The target was the staphylobilin-producing heme oxygenase from Bacillaceae.

Target sequence: MYVVMNQLHVPAEGRDNVAGRFANSAEKMREVEGCLDFMFLQPAEDENYPVVLTKWESKEAYHNWIHSDAFKKAHQPRKENLDSSPTQSNKIFEYEVPHHL

Starting minibinder sequence: GREDARRALAQLEALDPEFDEAYGDTSKAPELVRRLIEILRDYQARSPRPRLRRALRNLEEAAADPGVTDYQLFQEGDTILDFAIYVLRKAAQ

Predicted starting complex, target first:
Amino acid sequence: MYVVMNQLHVPAEGRDNVAGRFANSAEKMREVEGCLDFMFLQPAEDENYPVVLTKWESKEAYHNWIHSDAFKKAHQPRKENLDSSPTQSNKIFEYEVPHHL
Amino acid sequence: GREDARRALAQLEALDPEFDEAYGDTSKAPELVRRLIEILRDYQARSPRPRLRRALRNLEEAAADPGVTDYQLFQEGDTILDFAIYVLRKAAQ
């Protein structure tokens, strides 16, 4: 099992707008081979950041997805709809999961 | 000024298709990110913006970190590229 956390550096006033961009992502991720779960996490505290969490059968499943045409198509349309400020920056954290249910 | 923003914007918009092509092969991320950093440094030296300064610092830290993979660097660069284009389009008007 492999977990990826994408920490989105967005000020507090922009977080609801960012959350809206991911509203349909869970349904789209159901079609991705080796994807076990998708979660968009809102911070419980204002000083924390939103996180997009994905769970994968393996590191290879994740790497296959990020290099896929499906991934590329999913990320291109956001450039055409920049009526609001996009995320300023992000940090990606990747984890092996030796202990899980 | 606006002229500085228009020049930087043209450089960023030229990088955008190269980032799009790199989705299939992120081994080019260090070179693409280096060019992005150079463009942003040049703009910030003439017309500093606090939000771009923070984004640039974050990108410089990622590029210097040996623990950051080419894929991580590519994704962080692509995010900052989109943000920088957005900021500079407004500044160039």

All the structures and binding effects described here were predicted by computation, and none was measured.

The first round changed T to G at position 79, in the binder's fourth helix. The threonine lay against target T87, S89 and N90 and hydrogen-bonded to N90. Glycine made for a far worse predicted binder, and the starting design remained the baseline. The variant could not be placed on the target with any confidence. Losing the side chain presumably cost both packing and the hydrogen bond, and glycine may also have loosened the helix.

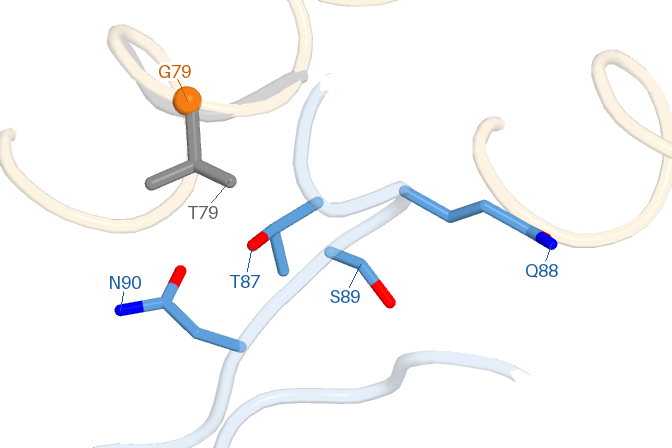
T to G at position 79, laid onto the earlier design's pose, with the old side chain gray, the new residue orange and target T87, Q88, S89 and N90 blue. In every panel, a dashed line is a polar contact in that particular model; the text goes by what most predictions agree on, which may be fewer bonds.

Round two changed I to V at position 80, next along the helix, where the isoleucine rested on target S89. Predicted affinity climbed, and V80 entered the baseline. Valine still touched S89, while binder R51 gained a hydrogen bond to target Q88. Target K91 lost a backbone hydrogen bond with binder N58 and a salt bridge with binder E76. The smaller side chain may have let the binder settle more comfortably against this strand.

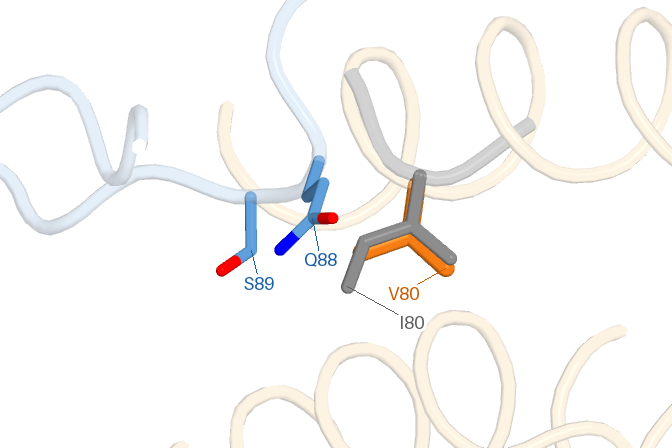
I to V at position 80, with target Q88 and S89.

Round three changed R to M at position 54, in the third helix, where the arginine only grazed target Q88. The modelled association seemed to hold, and the baseline kept its arginine. Methionine found no lasting partner. Binder D16 came to rest on target K79, while binder R51 stopped packing against Q88. Position 54 probably contributed little with either residue.

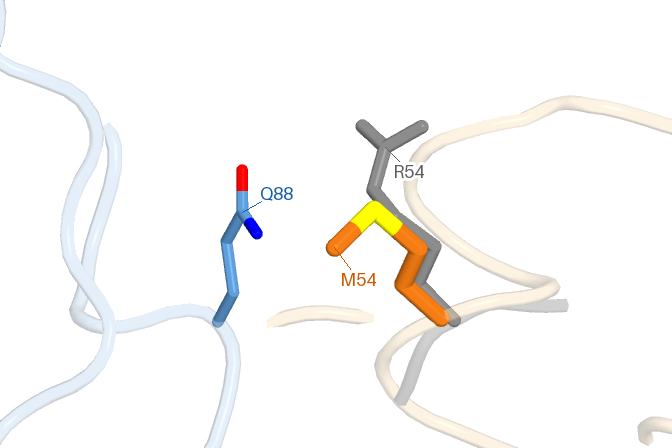
R to M at position 54, with target Q88.

Round four changed T to I at position 79, again replacing the threonine that touched target T87, S89 and N90 and hydrogen-bonded to N90. This variant was expected to bind less tightly than the baseline and was set aside. Isoleucine kept the same neighbours but had no hydroxyl to offer N90. Taken with the larger loss for glycine, this suggested that filling the space did part of threonine's job and that the hydrogen bond added to it.

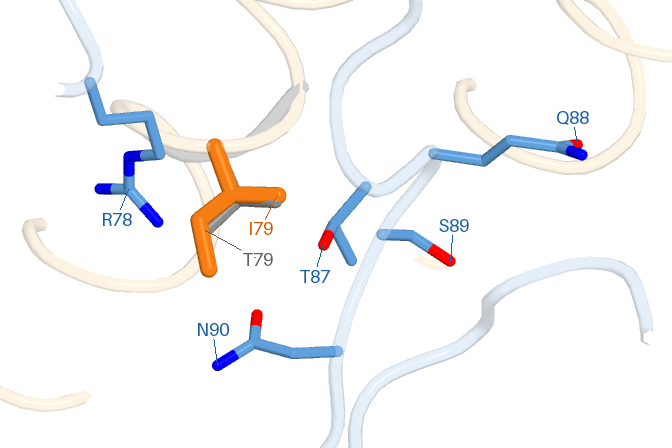
T to I at position 79, with target R78 and T87 through N90.

Round five changed Y to Q at position 86, late in the fourth helix. The tyrosine spread across target L82, S84, S85 and P86 and hydrogen-bonded to the S85 backbone. The prediction was an improvement on the baseline, and Q86 was carried forward. Glutamine kept the backbone bond without the ring's broad packing. Binder R51 also lost its hydrogen bond to target Q88, and binder T79 its contact with target T87. These losses did not explain the gain, though a flexible amide may have suited the serine-rich loop better than a bulky ring.

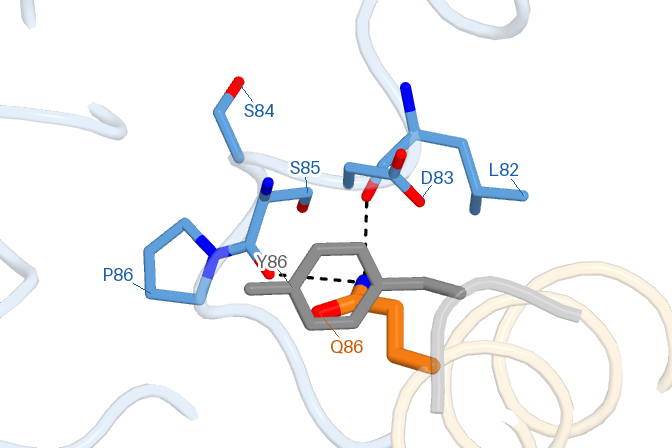
Y to Q at position 86, with target L82 through P86.

Round six changed E to D at position 76, in the fourth helix. The glutamate lay along target N90 and K91 and hydrogen-bonded to the backbone of I92. Aspartate made for a much poorer binder in the prediction and was dropped. No reliable bound arrangement emerged. Since the charge was unchanged, reach was the likely problem: a side chain shorter by one methylene might not have brought its carboxylate to the strand's backbone.

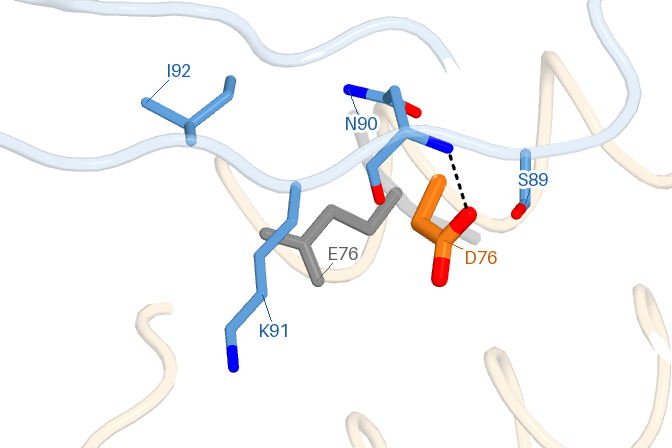
E to D at position 76, with target S89, N90, K91 and I92.

Round seven changed Q to L at position 75, where the fourth-helix glutamine leaned on target I92. Computed affinity was essentially preserved, and the baseline stayed as it was. Leucine touched target F71 as well as I92, and binder Y71 gained packing and a hydrogen bond with target E94. The hydrophobic neighbours apparently accommodated leucine, but the added contacts brought no clear advantage.

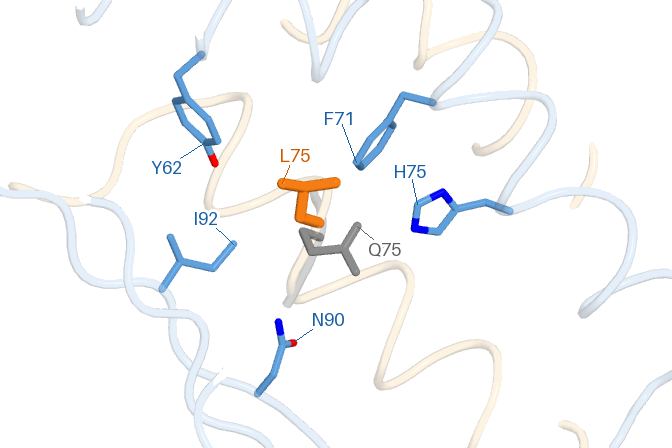
Q to L at position 75, with target Y62, F71, H75, N90 and I92.

Round eight changed N to S at position 58, in the third helix, where the asparagine hydrogen-bonded to target S89. The modelled association seemed to deteriorate sharply, so N58 stayed. Serine bonded to target K91 instead, partly through a backbone interaction. Binder E76 regained its salt bridge with K91 but let go of the target's I92 backbone. The new bonds to the lysine were probably poor substitutes for those to S89 and I92.

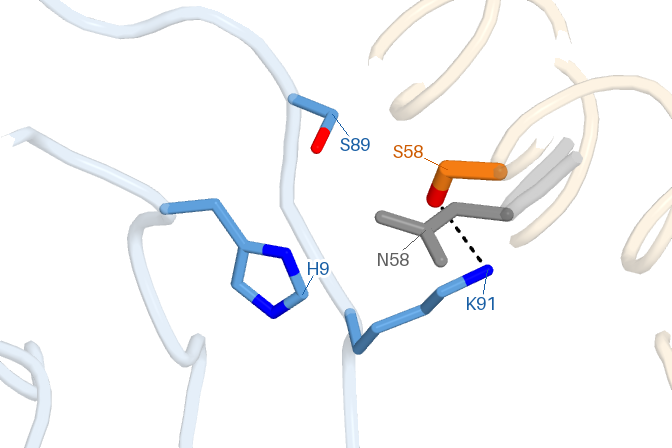
N to S at position 58, with target H9, S89 and K91.

Round nine changed E to F at position 76, replacing the glutamate that lay on target N90 and K91 and bonded to the I92 backbone. The variant was predicted to bind less tightly and was not kept. The ring covered N90, K91 and I92 but could not replace the hydrogen bond, and binder Q72 lost its own bond to that backbone. The penalty was milder than with aspartate, perhaps because phenylalanine was large enough to preserve the packing.

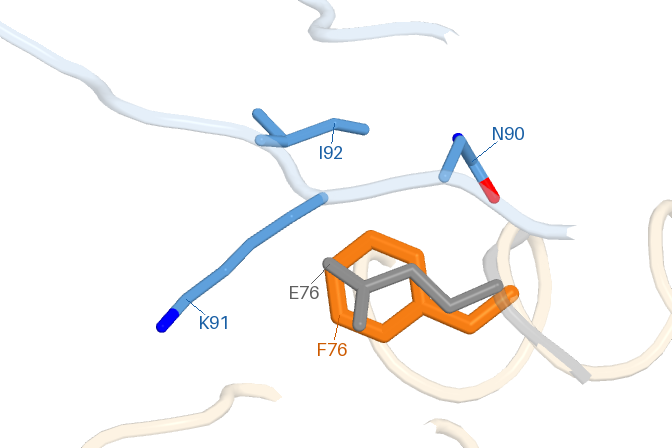
E to F at position 76, with target N90, K91 and I92.

Round ten changed A to T at position 62, a third-helix site with no persistent target contact. The computed result was a large regression from the baseline, and alanine was retained. Threonine hydrogen-bonded to target K91, and binder E76 formed a salt bridge with that lysine. Meanwhile the bonds from binder N58 to target S89 and from E76 to the target's I92 backbone disappeared. As in round eight, engaging K91 appeared to come at the expense of more useful interactions.

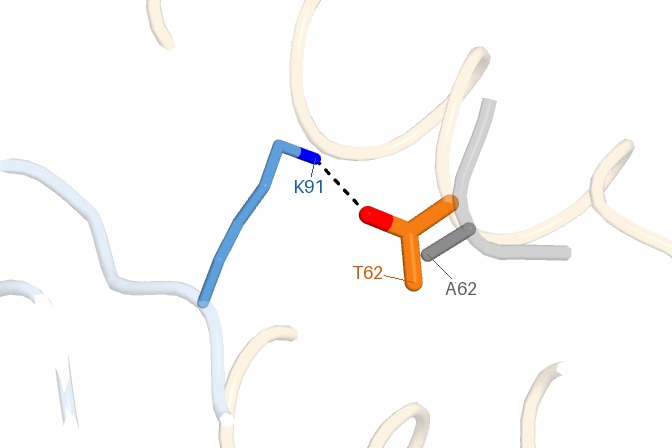
A to T at position 62, with target K91.

Round eleven changed D to F at position 65, in a binder loop where the aspartate just brushed target K91. This made for a far weaker predicted binder and was discarded. Phenylalanine had no stable contact with the target, so the contacts left the size of the loss unexplained. The aspartate may have supported the loop's shape or supplied a favourable charge near the lysine.

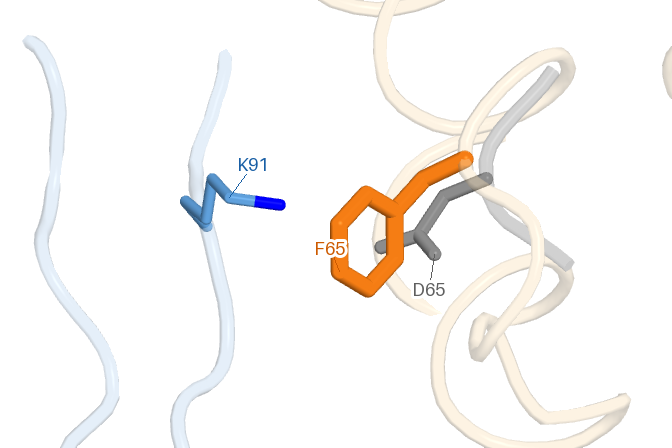
D to F at position 65, with target K91.

Round twelve changed N to A at position 58, removing the amide that bonded to target S89. Predicted affinity fell steeply, and the baseline was unchanged. Alanine scarcely reached S89. With no other contact shifting, this pointed more directly than the serine variant to the asparagine's hydrogen bond as the missing ingredient.

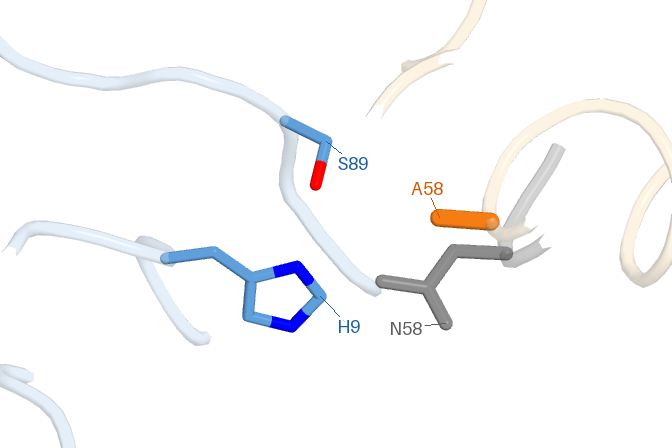
N to A at position 58, with target H9 and S89.

Round thirteen changed N to T at position 58, putting a branched, hydroxyl-bearing residue in place of that same partner of target S89. The computed association seemed to weaken greatly, and asparagine again stayed. Threonine touched S89 without bonding to it, and binder D20 lost its salt bridge with target K79. Serine, alanine and threonine had all missed the bond to S89, which suggested that it needed the amide's length and geometry.

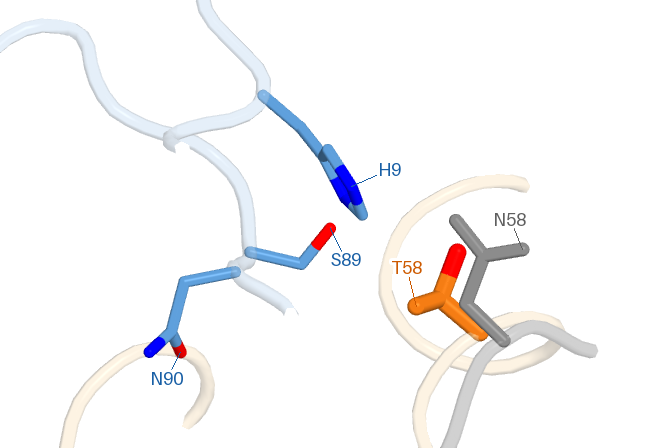
N to T at position 58, with target H9, S89 and N90.

Round fourteen changed F to Q at position 83, where the ring projected from the fourth helix onto target Q88. The variant was expected to bind far less tightly and was left behind. Its placement on the target was too uncertain to read contacts from. The flat, hydrophobic ring probably provided a packing surface that a flexible polar side chain could not.

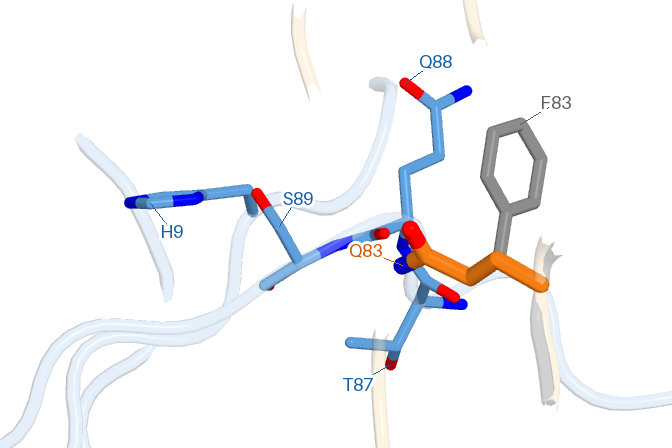
F to Q at position 83, laid onto the earlier design's pose, with target H9, T87, Q88 and S89.

Round fifteen changed Y to D at position 71, near the start of the fourth helix, where the tyrosine sat among target Y62, I66 and F71. The modelled result was an improvement, and D71 joined V80 and Q86 in the baseline. Aspartate kept contact with I66 and added a hydrogen bond to target H67, although binder Q72 lost its bond to the target's I92 backbone. Pairing with the histidine plausibly outweighed the aromatic packing. Aspartate is also generally favourable near a helix's N-terminus, which may have helped.

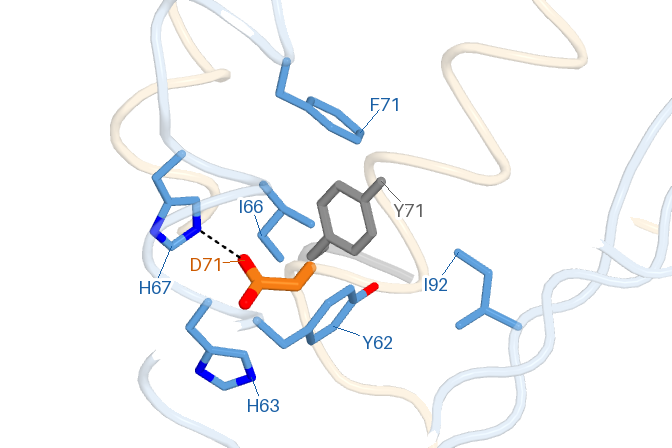
Y to D at position 71, with target Y62, H63, I66, H67, F71 and I92.

Round sixteen changed R to Y at position 89, toward the far end of the fourth helix, where the arginine made only glancing contact with target R78. Predicted affinity was about the same, and the change was not adopted. Tyrosine did not settle against the target, so this position was probably too peripheral to matter much.

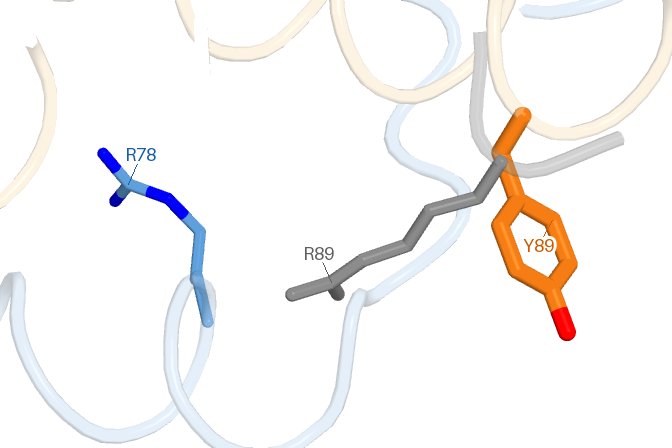
R to Y at position 89, with target R78.

Round seventeen repeated R to M at position 54 on the newer baseline, in which the arginine had no consistent target contact. The modelled association again seemed to hold, and arginine remained. Methionine was likewise disengaged. Binder R51 lost its packing against target Q88, and binder D65 lost a salt bridge it now made with target K91. Neither interaction therefore looked essential in this setting.

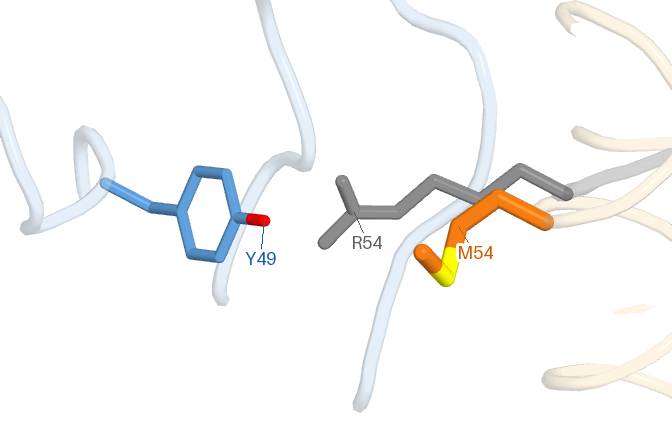
R to M at position 54, with target Y49.

Round eighteen changed D to F at position 71, replacing the aspartate that touched target I66 and hydrogen-bonded to H67. The variant was predicted to bind less tightly than the baseline, so D71 was kept. The ring met target I66 and F71, but the bond to H67 was gone. So were the salt bridge from binder D65 to target K91 and a hydrogen bond from binder Q75 to target Y62. Both aromatic residues had now fared worse than aspartate, consistent with a preference for a small polar partner for H67.

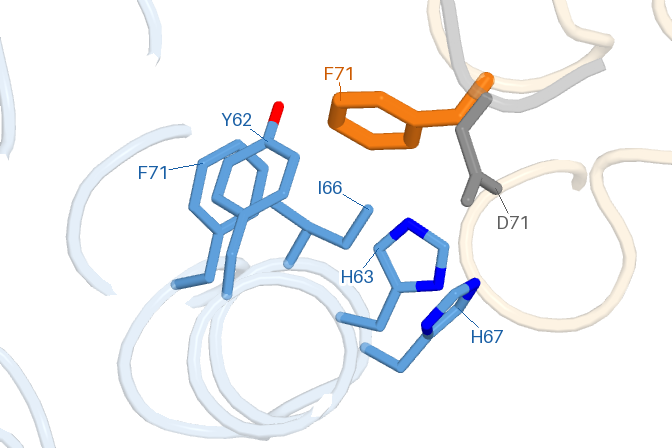
D to F at position 71, with target Y62, H63, I66, H67 and F71.

The best design overall came from round fifteen and combined I to V at position 80, Y to Q at position 86 and Y to D at position 71. It was predicted to bind far better than the start, with a confidently modelled interface.

Final sequence: GREDARRALAQLEALDPEFDEAYGDTSKAPELVRRLIEILRDYQARSPRPRLRRALRNLEEAAADPGVTDDQLFQEGDTVLDFAIQVLRKAAQ

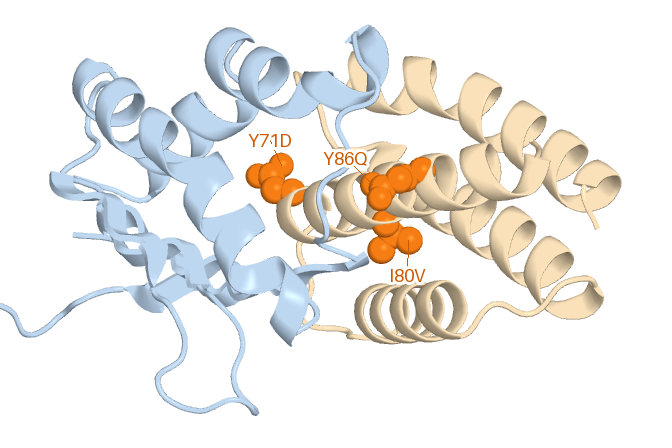
The whole final complex, with the target pale blue, the binder pale orange and the side chains that differ from the start as orange spheres.

The predictions favoured a binder that met the target's strand from Q88 to E94 with precisely placed hydrogen bonds. On the binder, that meant asparagine at 58 for target S89 and nearby H9, glutamate at 76 to reach the I92 backbone, and threonine at 79 for N90. Beside these, they favoured a compact valine at 80 against target S89 and an aromatic ring at 83 against Q88. At either end of the fourth helix, polar residues did better than tyrosine, with aspartate at 71 facing target H67 and glutamine at 86 bonding to the S85 backbone.

Around this core in the final model, binder D16, D78 and D82 paired with target R78, and binder D20 with target K79. Binder Y23 lay on target F71, K72 and H75, while binder R51 and Q72 engaged target E13 and E94 respectively. None of those positions was varied, so their importance remained untested. Binder positions 54, 75 and 89 tolerated the replacements tried without gaining from them.

The predictions argued against shortening or removing the hydrogen-bonding side chains at binder positions 58, 76 and 79, giving up the ring at 83, or placing phenylalanine at 65 or 71. They also favoured keeping alanine at 62, and avoiding new bonds to target K91 that came at the cost of those to S89 and the I92 backbone.